Target, an HU family DNA-binding protein from Pseudomonas: MSKHAVIAAISTRTGESQETINRFLDAWADEIIERLRLDGETLLPRLGKLKMVDLNGHPKGANWRFKIDSDPFAAGVAFSAEKSLRDSLKE

Starting minibinder: SRASRKAEALIVFEAVKELIKDVLRRVIRELFADSEDREEVERRIERWSRAFDEEWEEFIEELLEED

Backbone model:
Amino acid sequence: MSKHAVIAAISTRTGESQETINRFLDAWADEIIERLRLDGETLLPRLGKLKMVDLNGHPKGANWRFKIDSDPFAAGVAFSAEKSLRDSLKE
Amino acid sequence: SRASRKAEALIVFEAVKELIKDVLRRVIRELFADSEDREEVERRIERWSRAFDEEWEEFIEELLEED
């Protein structure tokens, strides 16, 4: 599924224009970046938590991590899904 | 139904994937905002995006495996 497909689906669900949805998603992405810079982590309401991690320190379990810098680098990002979301995949 | 709830959860994870990709593209572009070679920045983003998709798929497969 592409970003455009996500925007279109939200537009259908809410009745808002795709332009409006794109604007809100862009603002949310900007806020996420700011939180990661300032706090090293951010809550994604209802979805989980996004955290900055170093290359050697990602948490055990369902966390996912990827590098976001070039050579040499230290930082990655990990996503920890909320239990209810993870459980929905297994039901 | 169970199948319907699982299908909805997969769509939600896909949306989260796209959100994270959008955030990370913006960070990468900011890191290289002063680059004189914008085409190279986009090539880096494309390589990163393919690697991200592969790691995301593995993450989802692990979540879907039995307890």

All structures and binding outcomes here are computational predictions, and none has been measured.

## Candidate 1

Determine whether predicted binding rises after p.Leu19Ile + p.Asp22Leu + p.Ala51Lys. No, it stays about flat, so the starting sequence remains the working design. Ile19 adds target Leu25 and Ala29 to its contacts, while Leu22 trades a salt bridge with target Lys3 for packing on Ala29. These effects may cancel. Lys51 loses contact with target Phe66.

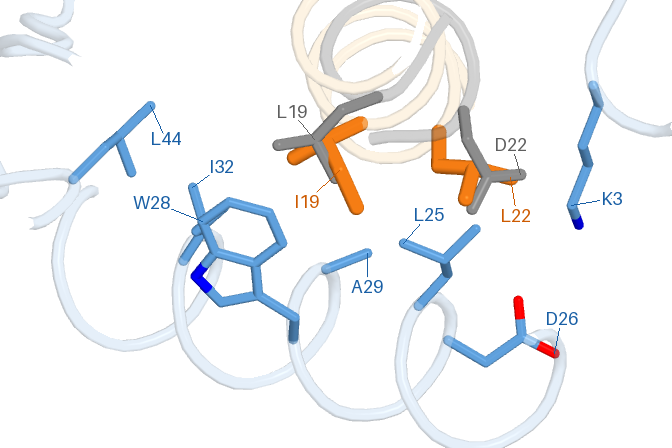
p.Leu19Ile + p.Asp22Leu near target Lys3, Leu25 and Ala29, with old side chains gray, new ones orange and target residues blue. In every panel, a dashed line is a polar contact in that particular model; the description keeps to bonds found in a majority of the models.

## Candidate 2

Would p.Val27Met + p.Leu31Arg make the binder better? Probably, yes: the predicted gain is large, and this becomes the working design. Met27 packs on target Ile33, as valine did. Arg31 replaces a barely engaged leucine and forms salt bridges with target Asp69 and Asp71. The charges match, but either substitution could be responsible.

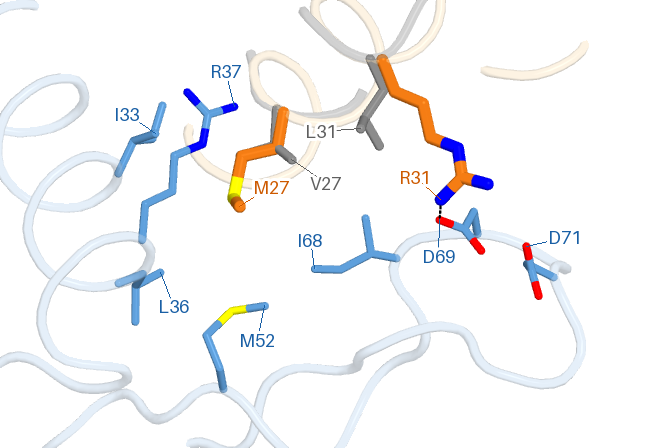
p.Val27Met + p.Leu31Arg near target Ile33, Asp69 and Asp71.

## Candidate 3

Would p.Lys6Ile + p.Val16Glu + p.Glu55Trp make predicted binding worse or better? Far worse, and the candidate is dropped. No reliable bound structure emerges, so its contacts are unknown. Binder Val16 lay against target Leu47 and Phe79, and placing a charge in that oily patch is one plausible cause.

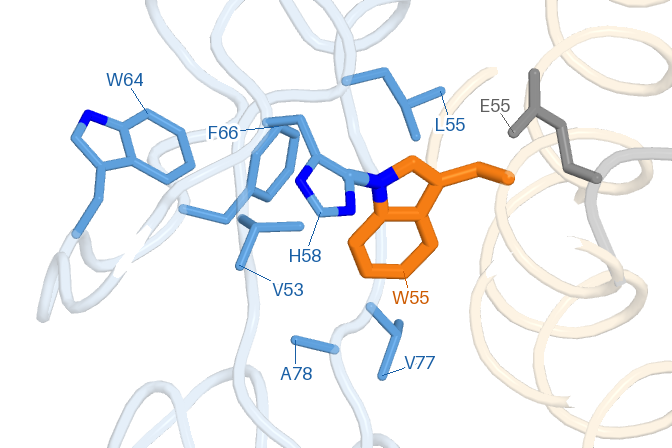
p.Glu55Trp near target Trp64 and Phe66.

## Candidate 4

Does the p.Val12Glu + p.Arg26Lys + p.Ala51Lys variant hold the target more tightly? Seemingly yes; its predicted grip improves, and it becomes the working design. Lys26 keeps the salt bridges to target Asp26 and Asp30 without arginine's close approach to the positive target Lys3, perhaps easing repulsion. Lys51 now reaches target Phe66, and Glu12 retains contact with target Leu85.

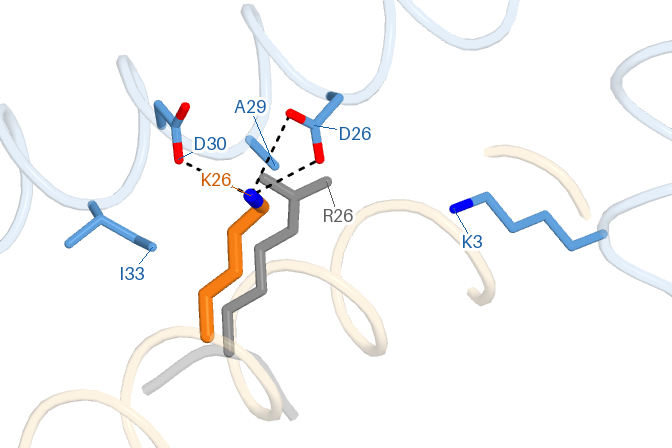
p.Arg26Lys near target Lys3, Asp26 and Asp30.

## Candidate 5

Say whether p.Phe13Met + p.Glu18Gln + p.Trp48Ala raises predicted binding. It does, and all three join the working design. Flexible Met13 exchanges target Ala81 for Phe79 while keeping Leu85 and Leu89. Gln18 adds a hydrogen bond to the backbone of target Met1, and Ala48 still touches target Phe66. Their individual contributions cannot be separated.

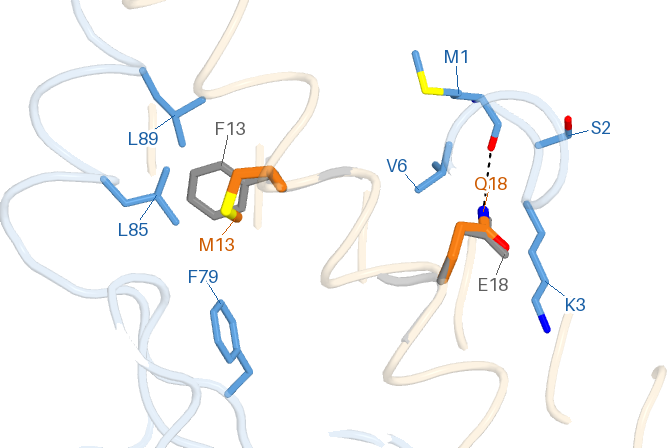
p.Phe13Met + p.Glu18Gln near target Met1, Phe79, Leu85 and Leu89.

## Candidate 6

Does p.Ala9Arg + p.Asp22Thr + p.Glu30Asp cost any predicted binding? Yes, binding is lost, so the working design stands. Arg9 brings a positive charge close to target Arg46, which may repel it. Thr22 gives up the salt bridge to target Lys3, while Asp30 preserves the one to target Arg37.

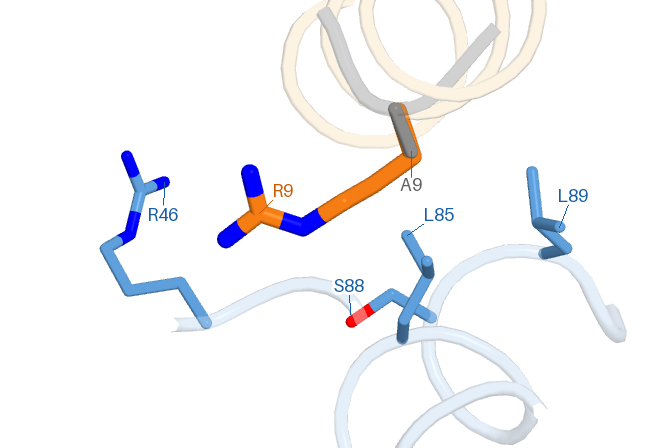
p.Ala9Arg near target Arg46, Ser88 and Leu89.

## Candidate 7

Determine whether predicted binding rises after p.Glu14Val + p.Ala48Val + p.Phe59Asn. No, it falls, and none is kept. On the second helix, Phe59 covered target Asn63, Trp64 and Phe79; the smaller, polar Asn59 reaches only Trp64. That lost aromatic packing may outweigh Val14's new contact with target Val6. Val48 stays on target Phe66.

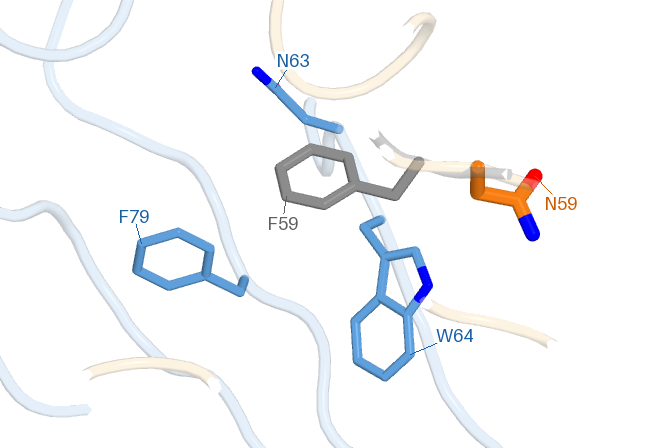
p.Phe59Asn near target Asn63, Trp64 and Phe79.

## Candidate 8

Would p.Glu12Tyr + p.Val16Gly + p.Asp22Tyr improve the binder? Probably not; it looks far worse in the prediction and is discarded. Gly16 has no side chain to fill the space against target Leu47 and Phe79, and may also weaken the helix. Tyr12 gains a hydrogen bond to target Arg46, while Tyr22 loses the salt bridge to target Lys3.

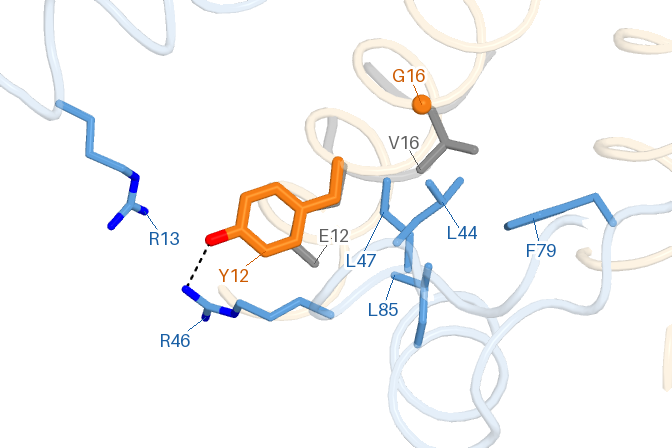
p.Glu12Tyr + p.Val16Gly near target Arg46, Leu47 and Phe79.

## Candidate 9

Would p.Ala15Leu + p.Trp56Met leave predicted binding worse or better? Worse, so neither is adopted. Leu15 gains packing on target Val6 and Leu25, but Met56 lets go of target Trp64 and Phe79. Those aromatic residues probably favor tryptophan's broad ring.

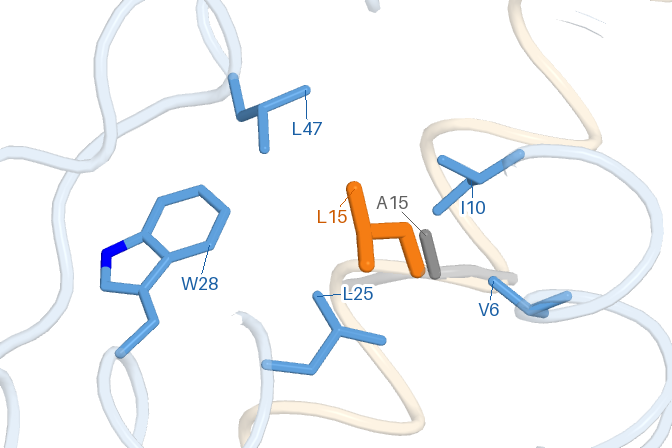
p.Ala15Leu near target Val6 and Leu25.

## Candidate 10

Does the p.Leu10Gly + p.Val23Ala variant hold on more tightly? Seemingly not; its predicted grip loosens sharply, and it is set aside. Gly10 hardly reaches target Leu89, where leucine packed. Ala23 keeps target Ile33 but loses Ala29 and Ile32. Both remove hydrophobic surface, the likely cause.

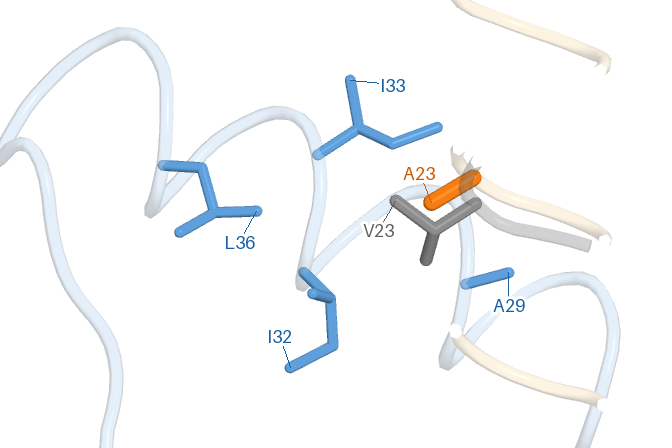
p.Val23Ala near target Ala29, Ile32 and Ile33.

## Candidate 11

Say whether p.Glu12Arg + p.Val23Leu raises predicted binding. It doesn't; it lowers it, and the working design stands. Leu23 meets the same target residues as valine, and Arg12 adds target Leu85 to Leu47. The contacts offer no clear explanation.

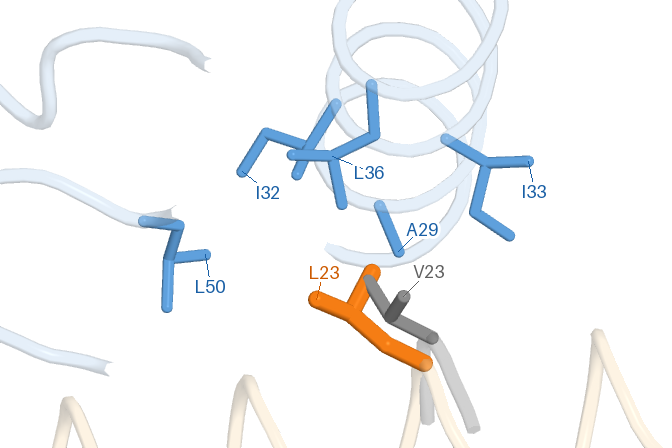
p.Val23Leu near target Ala29, Ile32 and Ile33.

## Candidate 12

Does p.Lys6Arg + p.Gln18Val + p.Phe32Tyr cost any predicted binding? No cost; binding holds, but without a gain the candidate is not kept. Val18 loses the hydrogen bond to target Met1, while Arg6 makes one to the backbone of target Leu89 and Tyr32 another to target Asp69. The exchanges may balance.

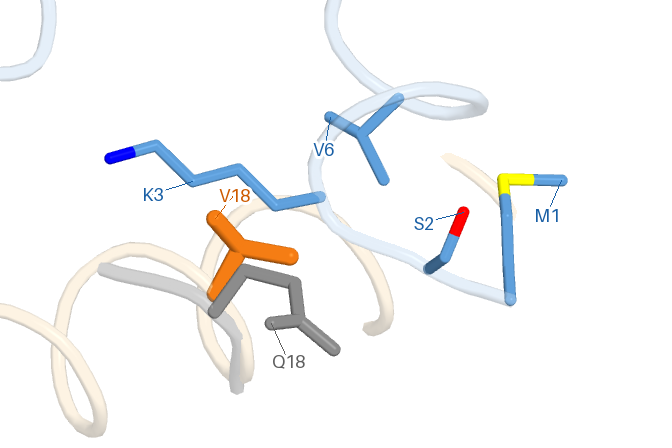
p.Gln18Val near target Met1, Lys3 and Val6.

## Candidate 13

Determine whether predicted binding rises after p.Lys6Trp + p.Leu10Ser + p.Phe32Arg. No, it falls, and the candidate is dropped. Trp6 stays on target Leu89, but small, polar Ser10 only grazes it. Arg32's new salt bridge to target Asp69 apparently cannot compensate, and binder Ile20 and Phe52 also lose target Trp64.

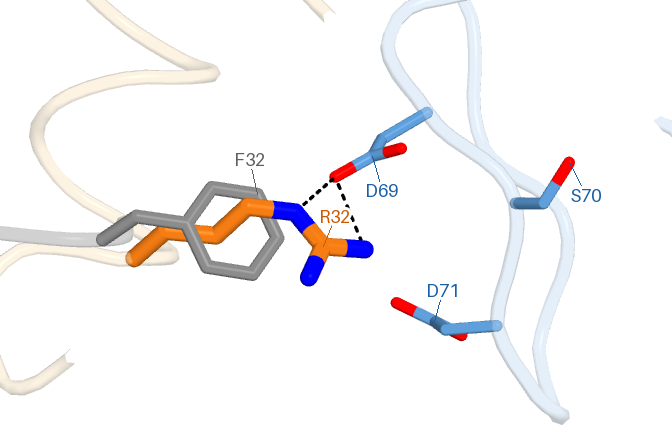
p.Phe32Arg near target Asp69 and Asp71.

## Candidate 14

Would p.Glu8Gln + p.Phe32Tyr + p.Leu63Phe make the binder better? Probably not; predicted binding is worse, so none is retained. Neutral Gln8 loses the salt bridge to target Arg13, and binder Glu66 loses its own to target Lys90, which may explain the decline. Phe63 keeps leucine's partners, and Tyr32 only brushes the target.

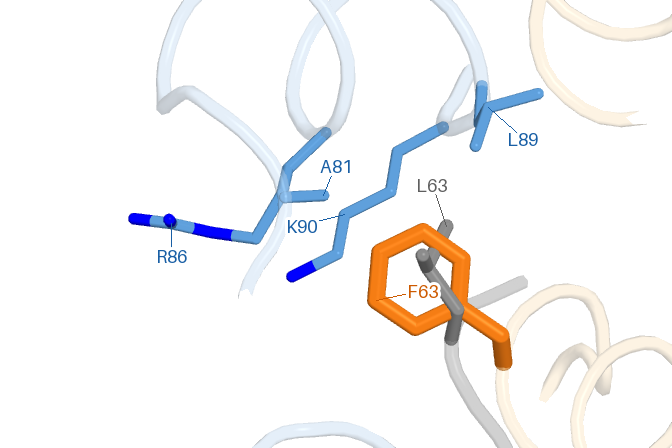
p.Leu63Phe near target Arg86, Leu89 and Lys90.

## Candidate 15

Would p.Glu12Ser + p.Arg31Glu + p.Phe32His make predicted binding worse or better? Neither, so the working design stays. All three new residues make little or no contact. By now binder Arg31 rests on target Phe73 without its earlier salt bridges, which may be why reversing its charge is tolerated.

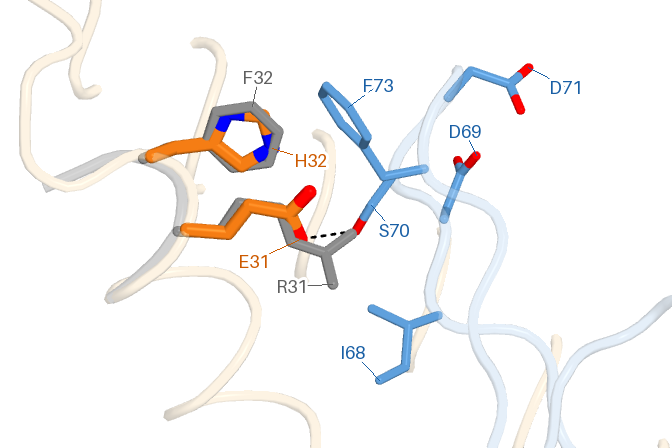
p.Arg31Glu + p.Phe32His near target Asp69, Ser70 and Phe73.

## Candidate 16

Does the p.Met27Glu + p.Ala48Ser + p.Glu66Gln variant grip more tightly? Seemingly not; its predicted hold loosens, and it is discarded. Met27 had settled among target Ile33, Met52 and Ile68. Glu27 keeps only Ile68 and pairs with target Arg37, probably a poor trade for hydrophobic packing. Ser48 slips off target Phe66, and Gln66 loses the salt bridge to target Lys90.

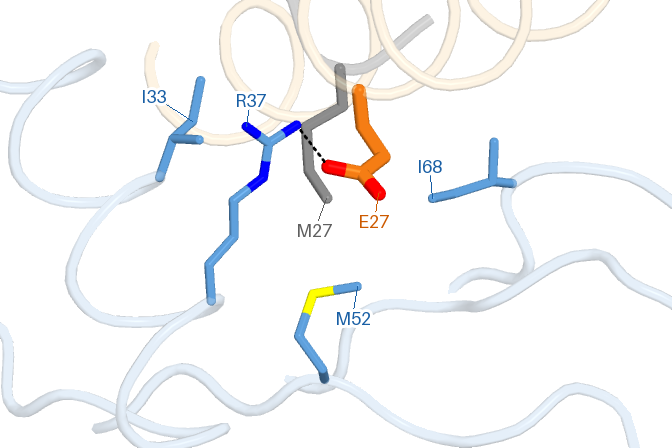
p.Met27Glu near target Ile33, Arg37, Met52 and Ile68.

## Candidate 17

Say whether p.Ala9Leu + p.Asp22Glu + p.Lys26His raises predicted binding. It doesn't; it lowers it greatly, and none is kept. Mostly uncharged His26 loses the salt bridges to target Asp26 and Asp30, and Glu22 loses the one to target Lys3. Bulkier Leu9 may displace its helix, since binder Val16 leaves target Leu47 and binder Met13 leaves target Leu89.

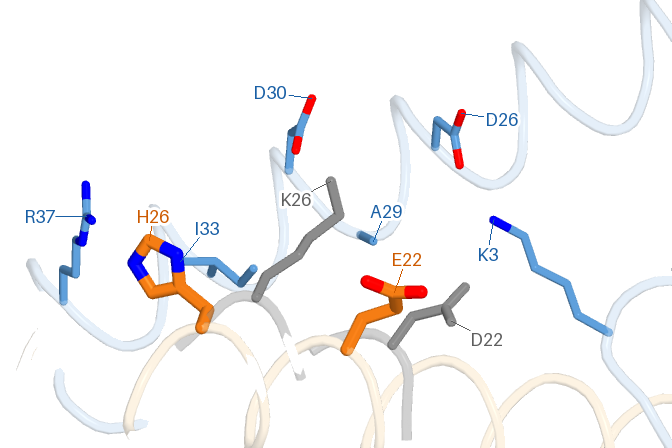
p.Lys26His + p.Asp22Glu near target Lys3, Asp26 and Asp30.

## Candidate 18

Does p.Lys6Leu + p.Ala9Asn cost any predicted binding? Yes, a great deal, so the pair is dropped. Asn9 hydrogen-bonds to the backbone of target Ser88, but neither new residue packs on target Leu89 as its predecessor did. That hydrophobic contact seems worth more than the new bond.

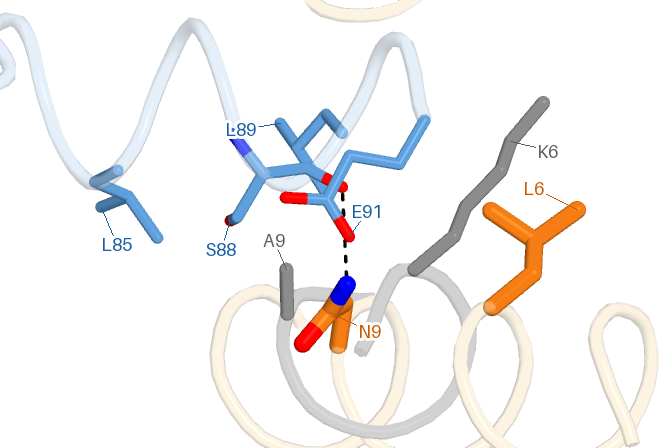
p.Ala9Asn + p.Lys6Leu near target Ser88 and Leu89.

## Candidate 19

Determine whether predicted binding rises after p.Ala9Ser + p.Leu10Ile + p.Val23Ala. No, it falls steeply, and the working design stands. Ser9 loses target Ser88, and Ala23 again loses target Ala29 and Ile32. Ile10 scarcely meets target Leu89, suggesting that shape matters here as well as hydrophobicity.

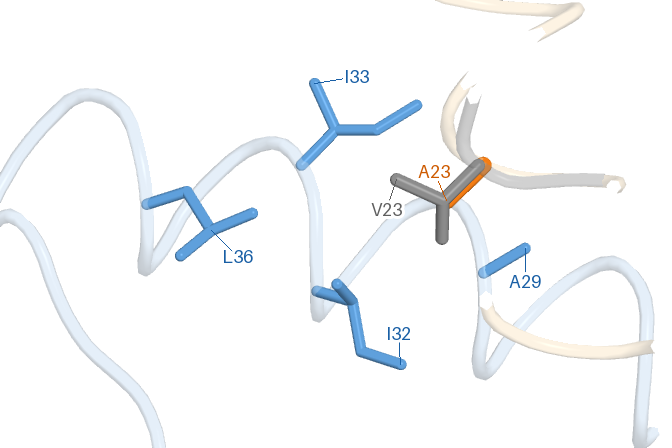
p.Val23Ala near target Ala29, Ile32 and Ile33.

## What the target favors

The best design is candidate 5, which carries the substitutions of candidates 2, 4 and 5 and is predicted to bind far better than the start: SRASRKAEALIEMEAVKQLIKDVLRKMIRERFADSEDREEVERRIERASRKFDEEWEEFIEELLEED

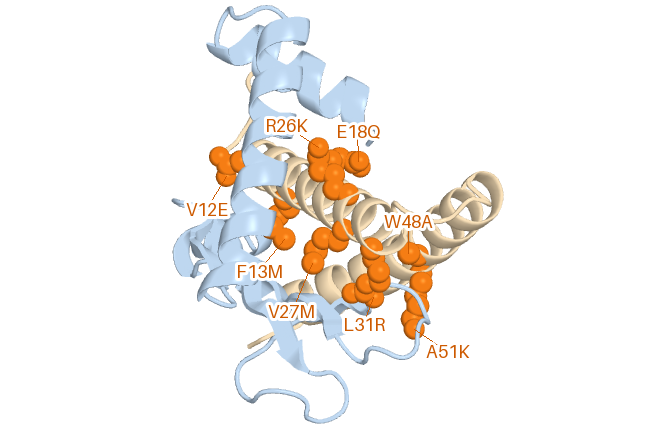
The final complex, with the target pale blue, the binder pale orange and side chains that differ from the start as orange spheres.

The predictions favor hydrophobic packing from both binder helices, though substitutions were always tested in groups, so each preference is an inference. On the first helix, small Ala9, Leu10 and Met13 cover target Leu89, and Val16 meets target Leu47 and Phe79. Val23 fits against target Ala29, Ile32 and Ile33, and Met27 reaches target Ile33, Met52 and Ile68. On the second helix, aromatic Trp56 and Phe59 pack on target Trp64 and Phe79.

Around this core, the predictions favor complementary charges: binder Lys26 with target Asp26 and Asp30, and acidic binder positions 8, 30 and 66 with target Arg13, Arg37 and Lys90. Binder positions 12, 18, 31 and 32 look more tolerant.

They disfavor larger or polar residues at binder position 9, smaller ones at 10, 16, 23, 56 and 59, and negative charge at 16 or 27. A new hydrogen bond or salt bridge is not expected to repay lost core packing.